# A Nanobody on a Helical Face of a DUF2384 Domain

## The starting design and how it sits

The target is a DUF2384 domain-containing protein from Rheinheimera; the chain used here may be only one domain of it. The binder is a nanobody, a single antibody domain that recognizes its partner mainly through three loops, CDR1, CDR2 and CDR3. Every structure and every outcome below is computed, not measured: a model predicts how well each design binds, and nothing here has been tested at the bench.

Target sequence: MTKQVKNKTSEAELRNYKAVQFAASNLFDGDMAATHKWLNEPVYGLGDKAPVNMLSSETETQQVLDLIGRLEHGVFS

Starting nanobody: QVQLQESGGGLVQPGGSLRLSCAASGSTSKINLMGWYRQPPGKQREWVATITDDDRAFYADSVKGRFAISRDNAKNTVYLQMNDLKPEDTAVYYCNAETLAGESWGQGTQVTVSS

A model of the two together, with the target as the first chain:
């Protein structure tokens, strides 16, 4: 299932934003300045795209969430 | 812990306007999102609009172009400007704030659009 073709679904985009923002803020221990910086600047592991520009596509949103998960596990190990 | 207080509801004729306000207090530095939901008579609560802590705005299709959400970044207050109101906008409007720990809700303010 993919929603990249349907970018007018504001509720889906909000859901994607919420998931990514909450995951990223958890990665940064609630530091919202660091969270917003990470979300708005190009990220190497995402092909130099900013995460906020990947949220209209379910596929790209999942790529962001997967990267956050990898970063979080590395922090714990 | 966040406390929310709505204001600005009332009775208005079709085509009229209202401005809702939601003041947040408590642990407001933890708020990631603030927004508005509404519950029409006899129906389930439905999402209306959300604003992020970096001022991105999202709207339900039914209100897009008629409603505008805004936030004062120096204050913990969000606003919902409602223009061109229709009878189907009649509802109790609830303010919502989201943090990592969960959601907080206001008690609601009644908006009635009736000729």
């Amino acid at each position: 299932m993919t929603k990249q073709v349907k970018n007018k679904t504001s509720e889906a985009e909000l859901r994607n934003y919420k998931a990514v923002q909450f995951a990223a803020s958890n990665l940064f221990d609630g530091d919202m300045a660091a969270t917003h910086k990470w979300l708005n600047e190009p990220v190497y592991g995402l092909g130099d795209k900013a995460p906020v520009n990947m949220l209209s596509s379910e596929t790209e949103t999942q790529q962001v969430l997967d990267l956050i998960g990898r970063l979080e596990h590395g922090v714990f190990s | 812990q966040v406390q929310l207080q709505e204001s600005g509801g009332g009775l208005v004729q079709p085509g009229g306007s209202l401005r809702l306000s939601c003041a947040a207090s408590g642990s407001t530095s933890k708020i990631n999102l603030m927004g508005w939901y509404r519950q029409p008579p006899g129906k389930q609560r439905e999402w209306v609009a959300t604003i992020t802590d970096d001022d991105r705005a999202f709207y339900a299709d039914s209100v897009k172009g008629r409603f505008a959400i805004s936030r004062d970044n120096a204050k913990n207050t969000v606003y919902l400007q409602m223009n061109d109101l229709k009878p189907e906008d009649t509802a109790v409007y609830y303010c919502n704030a989201e943090t990592l720990a969960g959601e907080s809700w206001g008690q609601g303010t009644q908006v009635t659009v009736s000729s």

Residues are numbered sequentially along each chain, not by an antibody numbering scheme.

The nanobody lies mostly against target helices. From its CDR2, Phe58 packs on the target's Glu13, Leu14 and Tyr17, while Arg56 packs on Tyr17 and Val52. Thr50 and Thr52 pack on Leu14 and Tyr17 respectively. Asp53 hydrogen-bonds to the target's Gln21 and His36, and Asp54 to Tyr17. In CDR1, Asn32 packs on Gln21, Phe22 and Met32, and Leu33 on Tyr17 and Lys18. CDR3 supplies Glu98, which forms a salt bridge with the target's Lys18, and Leu100, which packs on Phe22. The framework helps too, with Trp47 against Ser10, Glu11 and Leu14.

Each mutant below is compared with the working design, the best predicted binder so far.

## D53F

The edit D53F, in CDR2, gives a mutant predicted to bind about as well as the working design, which stays unchanged. Asp53 hydrogen-bonds to the target's Gln21 and His36 and also packs on His36. Phe53 keeps only the packing, while the backbone of the binder's Asn32 gains a hydrogen bond to Gln21. Phenylalanine's side chain cannot hydrogen-bond as aspartate's does, but its nonpolar bulk may make up for that.

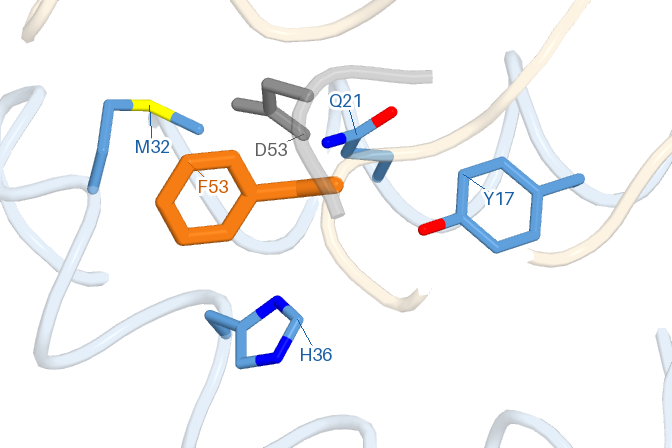
Close-up of D53F with target residues Tyr17, Gln21, Met32 and His36; the old side chain is gray, the new one orange and the target's residues blue. These views use one predicted model apiece and draw its polar contacts as dashes; the description keeps to bonds found in a majority of the models.

## R56T with F58L

Together, the CDR2 edits R56T and F58L make a far poorer predicted binder, and the working design is kept. Before the edits, Arg56 lies against the target's Tyr17 and Val52, and Phe58 against Glu13, Leu14 and Tyr17. The model cannot place either replacement reliably, so there are no new contacts to read. Both new side chains are smaller, which plausibly leaves this patch underfilled, but the pair does not show which loss matters more.

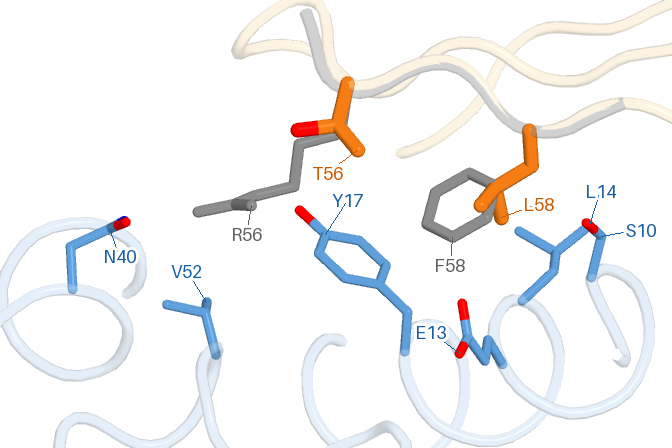
Close-up of R56T and F58L, laid onto the earlier design's pose, with target residues Ser10, Glu13, Leu14, Tyr17, Asn40 and Val52.

## F58N

Changed alone, F58N is also a far poorer predicted binder, so Phe58 remains. This residue packs on the target's Glu13, Leu14 and Tyr17, and Asn58 has no dependable predicted placement there. Asparagine is smaller and polar, probably a weak substitute for an aromatic ring beside Leu14 and Tyr17. Because nothing else changes, the predicted loss belongs to this edit.

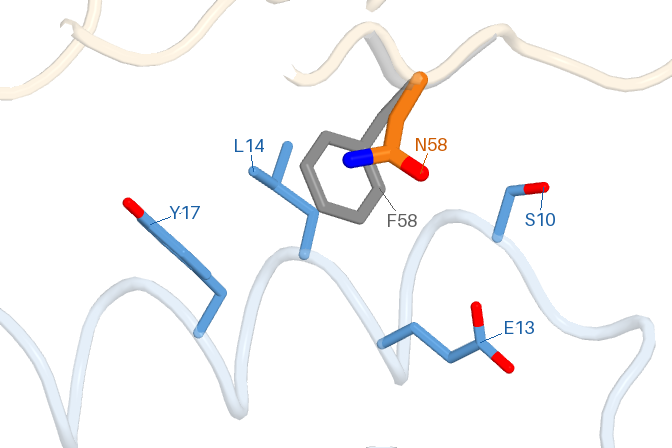
Close-up of F58N, laid onto the earlier design's pose, with target residues Ser10, Glu13, Leu14 and Tyr17.

## D53K with R56I

The pair D53K and R56I is a poorer predicted binder, and neither edit is carried forward. Lys53 still packs on the target's His36 but loses aspartate's hydrogen bonds to Gln21 and His36. Ile56 keeps Val52 and exchanges Tyr17 for Lys8. The whole pose shifts, and the binder's Asn32 comes away from Phe22. Isoleucine is shorter than arginine, which may explain the lost contact with Tyr17; the shared shift prevents a finer verdict.

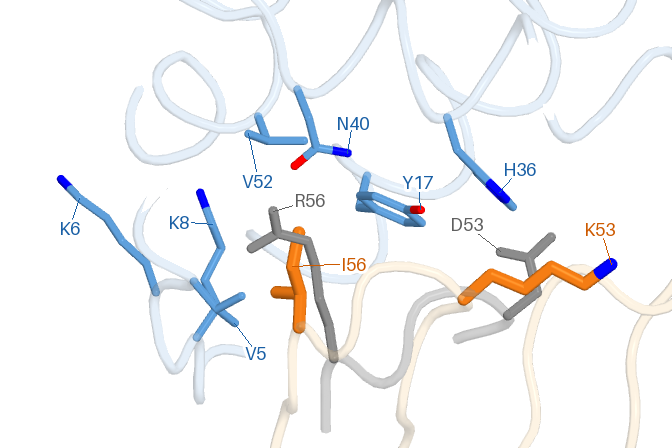
Close-up of D53K and R56I with target residues Val5, Lys6, Lys8, Tyr17, His36, Asn40 and Val52.

## F58S with T99D

With F58S in CDR2 and T99D in CDR3, the mutant is a far poorer predicted binder, leaving the working design in place. Phe58 is a packing residue against the target's Glu13, Leu14 and Tyr17; Thr99 merely grazes Phe22. Neither new residue is placed with confidence. Serine is much too small to replace the ring's packing surface, a likely contributor, although the effect of T99D cannot be separated.

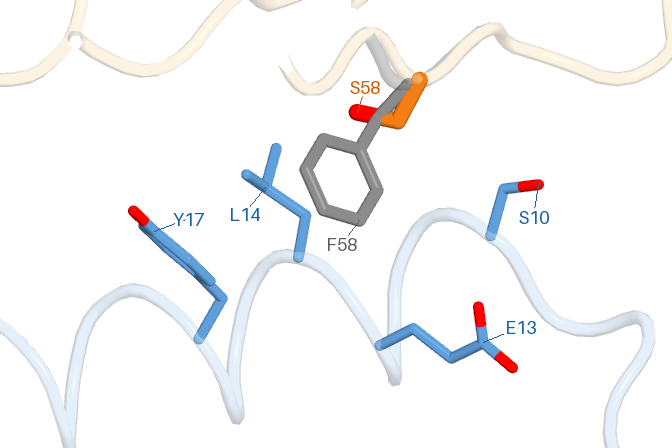
Close-up of F58S, laid onto the earlier design's pose, with target residues Ser10, Glu13, Leu14 and Tyr17.

## L33F

The single CDR1 edit L33F is a better predicted binder and enters the working design. Leu33 packs on the target's Tyr17 and Lys18; Phe33 keeps both and adds Gln21 and Phe22. The binder's Asn32 gives up its packing on Gln21. The larger aromatic side chain probably gains by covering more of the target.

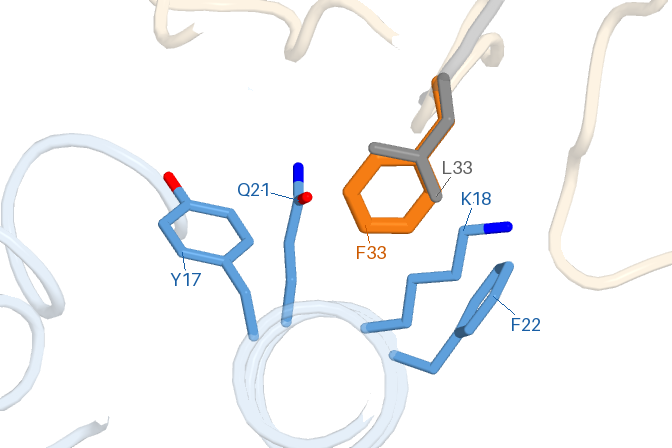
Close-up of L33F with target residues Tyr17, Lys18, Gln21 and Phe22.

## D54Y with E98Q

Combining D54Y in CDR2 with E98Q in CDR3 gives a poorer predicted binder, so both acids stay. Tyr54 keeps aspartate's packing on the target's His36 but loses its hydrogen bond to Tyr17. Gln98 replaces the salt bridge to Lys18 with a hydrogen bond. Elsewhere, Asn32 packs on and hydrogen-bonds to Gln21, and Arg56 gains a salt bridge with Glu13, yet these additions do not rescue the prediction. Losing glutamate's negative charge opposite Lys18 may contribute.

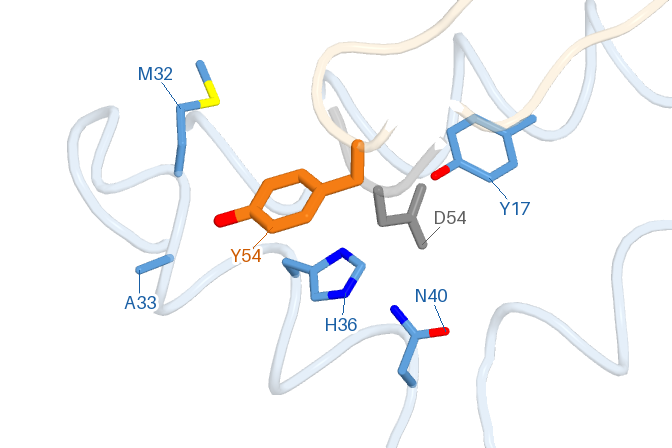
Close-up of D54Y with target residues Tyr17, Met32, Ala33, His36 and Asn40.

## T52I with L100H

The mutant carrying T52I in CDR2 and L100H in CDR3 is a far poorer predicted binder and is set aside. Ile52 still packs on the target's Tyr17, as Thr52 does. Leu100, by now packed on Phe22, Ser25 and Asn26, gives way to a histidine that only hydrogen-bonds to Ser25. Asp54 also loses its hydrogen bond to Tyr17. Replacing nonpolar leucine with a more polar side chain probably weakens the packing by Phe22, though the two edits are not separated.

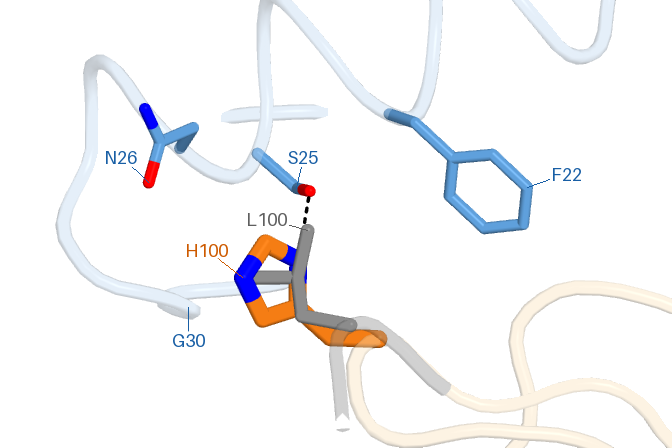
Close-up of L100H with target residues Phe22, Ser25, Asn26 and Gly30.

## I31L with D53N

I31L in CDR1 and D53N in CDR2 together make a poorer predicted binder, and the working design does not change. Residue 31 only brushes the target's Met32 before and after. Asn53 retains the hydrogen bond to Gln21 that Asp53 makes in this design. The listed contacts are essentially the same, so they do not explain the decline.

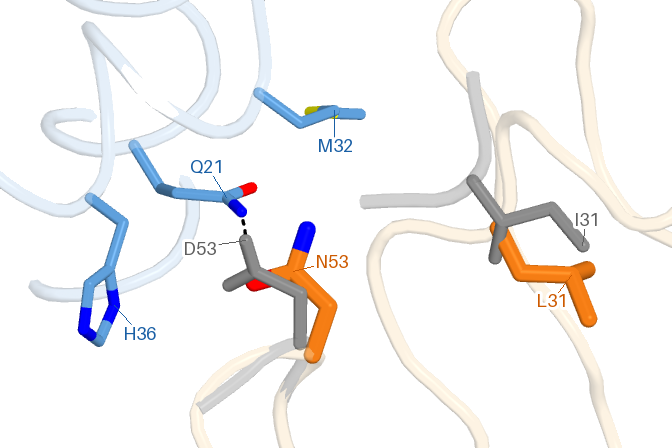
Close-up of I31L and D53N with target residues Gln21, Met32 and His36.

## N32L

N32L, a lone CDR1 edit, leaves predicted binding about level, and Asn32 is retained. Both residues pack on the target's Phe22 and Met32, but leucine loses asparagine's hydrogen bond to Ser25. Leucine's nonpolar character suits Phe22 and Met32, which may offset that loss.

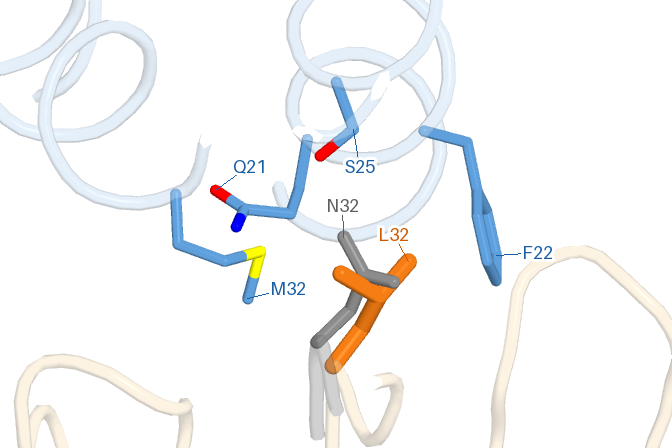
Close-up of N32L with target residues Gln21, Phe22, Ser25 and Met32.

## F33A with L100Y

Joining F33A in CDR1 to L100Y in CDR3 produces a poorer predicted binder, so Phe33 and Leu100 both stay. Phe33 packs on the target's Tyr17, Lys18, Gln21 and Phe22, whereas Ala33 makes no lasting contact. Tyr100 keeps Phe22 and Ser25, loses Asn26 and gains a hydrogen bond to Gln21. Asn32 also stops packing on Phe22. Alanine's small size likely accounts for the contacts lost at position 33, but the overall decline belongs to the pair.

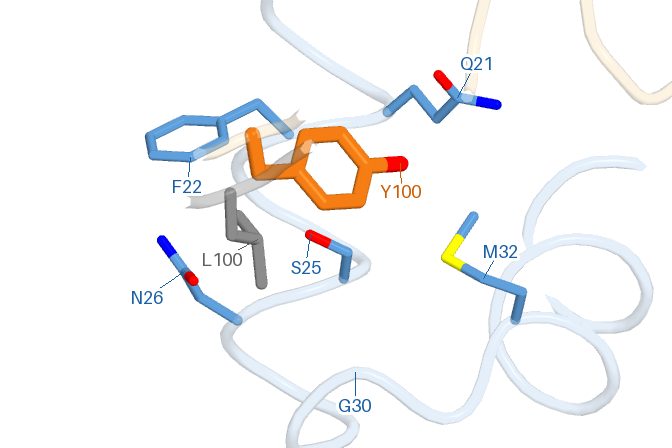
Close-up of L100Y with target residues Gln21, Phe22, Ser25, Asn26, Gly30 and Met32.

## T52S with D53F

The neighboring CDR2 edits T52S and D53F give a better predicted binder, and both join the working design. Ser52 still packs on the target's Tyr17. Phe53 gives up aspartate's hydrogen bond to Gln21 but packs on Gln21, Met32, Thr35 and His36. The binder's Lys30 now packs on Gly30, and Asn32 both packs on and hydrogen-bonds to Gln21. The large nonpolar ring probably helps by covering more surface. Still, D53F alone was level in an earlier background, so the gain cannot be assigned to one edit.

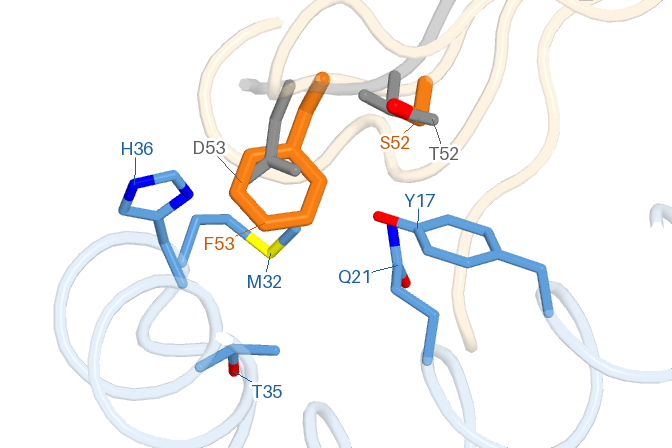
Close-up of T52S and D53F with target residues Tyr17, Gln21, Met32, Thr35 and His36.

## F53M with Y59M

F53M and Y59M, both in CDR2, yield a poorer predicted binder, and the working design keeps its two aromatics. Met53 holds none of Phe53's contacts with the target's Gln21, Met32, Thr35 and His36. At position 59, a slight touch on Asn7 and Thr9 becomes one on Ser10. Lys64 gains a hydrogen bond to Ser10, but Lys30 loses its packing on Gly30, and Asn32 loses its backbone hydrogen bond to Gln21 and its hydrogen bond to Ser25. Methionine lacks the aromatic ring of phenylalanine, a plausible part of the loss.

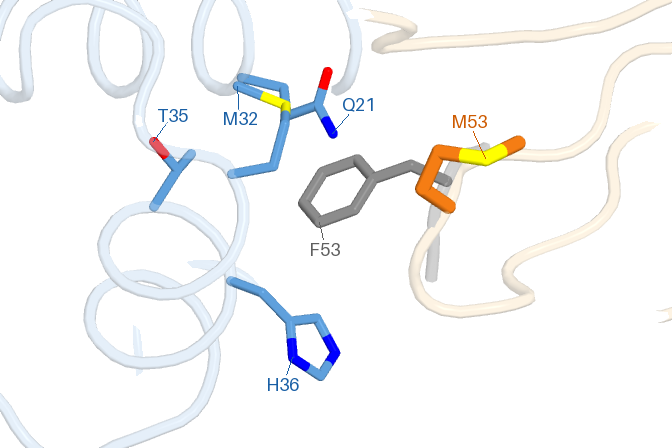
Close-up of F53M with target residues Gln21, Met32, Thr35 and His36.

## S52K with A57Q

S52K and A57Q, again in CDR2, make a far poorer predicted binder and are not adopted. Ser52 packs on the target's Tyr17, while Ala57 just skims Thr9. Neither replacement has a trustworthy predicted position, so their new contacts remain unknown. Lysine is much larger than serine and charged, and may be hard to fit beside Tyr17; A57Q could also contribute.

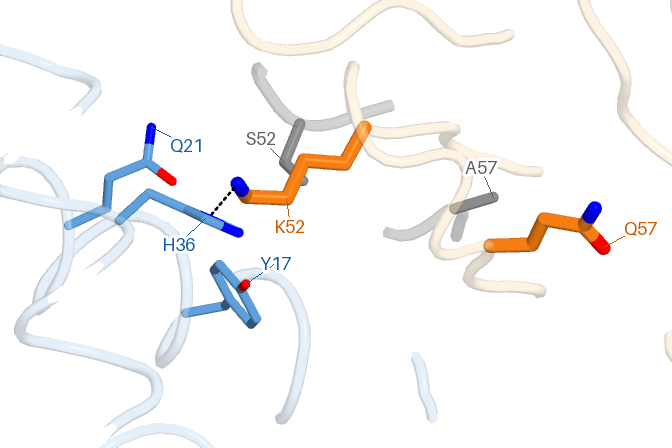
Close-up of S52K and A57Q with target residues Tyr17, Gln21 and His36.

## L100F

On its own, the CDR3 edit L100F is a far poorer predicted binder, and Leu100 stays. Leucine packs on the target's Phe22, Ser25 and Asn26; Phe100 only lightly meets Phe22 and Asn26. Lys64 gains a hydrogen bond to Ser10, while Asn32 loses one to Ser25. The bulkier ring probably fits less well here than leucine does.

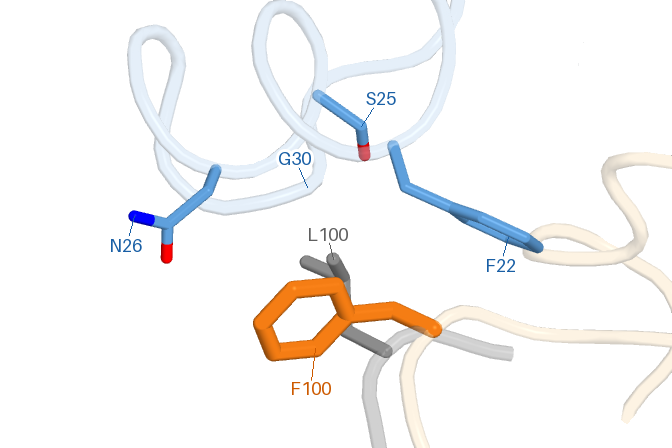
Close-up of L100F with target residues Phe22, Ser25, Asn26 and Gly30.

## N32L with F33N

The adjacent CDR1 edits N32L and F33N make a better predicted binder, and both are carried forward. Leu32 packs on the target's Gln21, Phe22, Ser25 and Met32. It loses asparagine's side-chain hydrogen bonds to Gln21 and Ser25, but the backbone bond to Gln21 remains. Asn33 exchanges Phe33's broad packing for a hydrogen bond to Gln21. Around them, Lys30 moves its packing from Gly30 to Met32, Ser52 gains a hydrogen bond to Tyr17, Phe53 reaches Leu39, and Leu100 leaves Asn26. A nonpolar residue at 32 beside a polar one at 33 may suit this surface, but the benefit belongs to the pair.

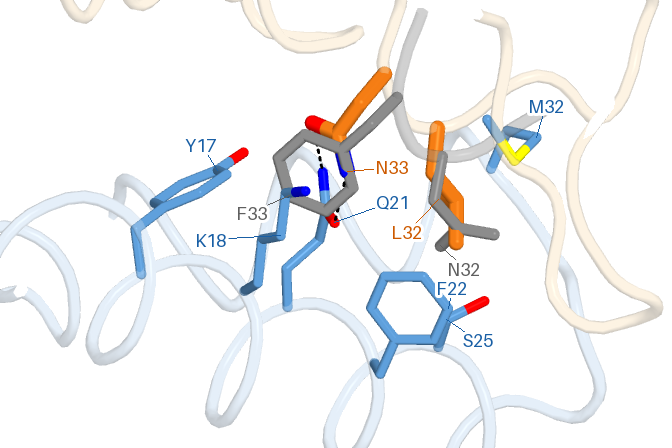
Close-up of N32L and F33N with target residues Tyr17, Lys18, Gln21, Phe22, Ser25 and Met32.

## R56A with F58Y

R56A and F58Y, paired in CDR2, give a far poorer predicted binder, so Arg56 and Phe58 remain. Ala56 loses the packing on the target's Tyr17 and Val52, whereas Tyr58 keeps Phe58's contacts with Glu13, Leu14 and Tyr17. Asp54 gains a hydrogen bond to His36. Lys30, however, loses its hydrogen bond to the backbone of Gly30 and its packing on Met32, and Leu32 loses Ser25. Alanine is probably too small to replace arginine's packing, although a cost from F58Y cannot be excluded.

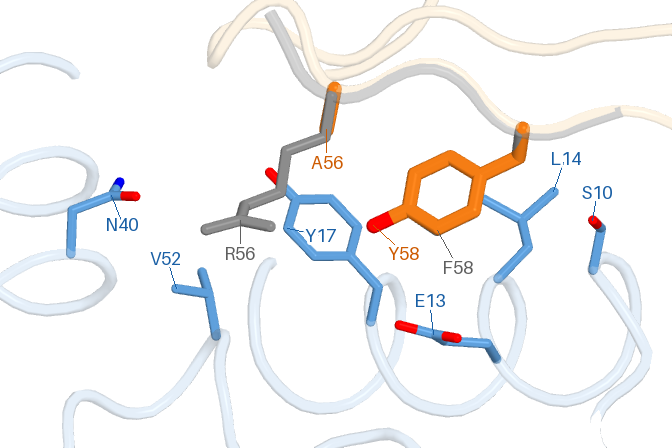
Close-up of R56A and F58Y with target residues Ser10, Glu13, Leu14, Tyr17, Asn40 and Val52.

## S29V with K30I

S29V and K30I, side by side in CDR1, make a far poorer predicted binder, and the working design stands. Ser29 has only a slight touch on the target's Met32, which Val29 loses. Ile30 still packs on Met32 but gives up lysine's hydrogen bond to the backbone of Gly30. Leu32 and Leu100 both lose packing on Ser25. Isoleucine's nonpolar side chain cannot replace lysine's hydrogen bond, a likely factor, though the edits are not separated.

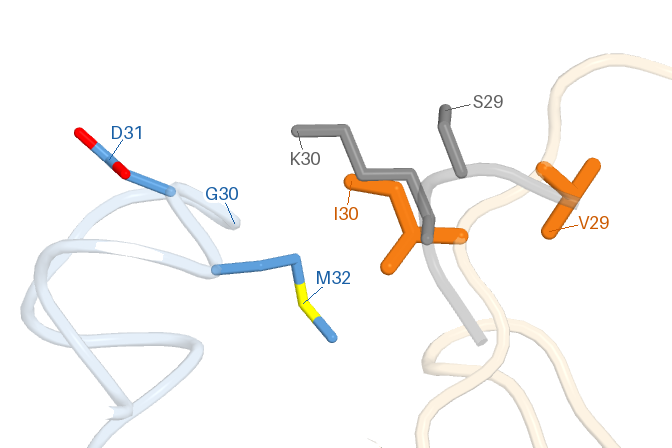
Close-up of S29V and K30I with target residues Gly30, Asp31 and Met32.

## The final design

The best design is the one formed when N32L and F33N join the earlier T52S and D53F. Relative to the start, it carries Leu32, Asn33, Ser52 and Phe53, and it is a far better predicted binder.

Final nanobody: QVQLQESGGGLVQPGGSLRLSCAASGSTSKILNMGWYRQPPGKQREWVATISFDDRAFYADSVKGRFAISRDNAKNTVYLQMNDLKPEDTAVYYCNAETLAGESWGQGTQVTVSS

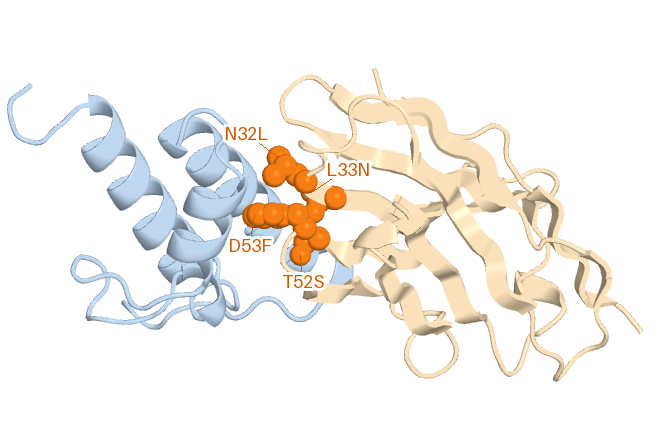
The whole final complex, with the target pale blue, the binder pale orange and the side chains that differ from the start shown as orange spheres.

## What this target wants from a binder

The predictions favor a CDR2 built around Phe58, packed on the target's Glu13, Leu14 and Tyr17. Asparagine alone is very costly there, and no mutant with leucine, serine or tyrosine does well, though those came with other edits. Arg56 is best kept for its packing on Tyr17 and Val52: threonine, isoleucine and alanine all appear in poorer pairs.

At position 52, a small side chain against Tyr17 is the safer choice, since the pairs with isoleucine or lysine fare far worse. At 53, the final design favors phenylalanine, which spans Gln21, Met32, Thr35, His36 and Leu39; its benefit depends on context or on its partner edit. Keeping acids at 54 and 98 is prudent, for hydrogen bonds to Tyr17 and Asn40 and a salt bridge with Lys18, but their separate worth is untested.

In CDR1, leucine at 32 and asparagine at 33 work as a pair. Phenylalanine at 33 also helps in an earlier background, so that position accepts more than one chemistry. Lys30 appears worth keeping for its reach to Gly30 and Met32. In CDR3, the predictions favor leucine at 100 against Phe22 and Ser25: phenylalanine alone is far poorer, and the histidine and tyrosine pairs also decline.

The broad lesson is to match nonpolar side chains to the target's Leu14, Phe22 and Met32, preserve polar partners for Tyr17, Lys18 and Gln21, and avoid assuming that a larger side chain or an extra hydrogen bond will improve predicted binding.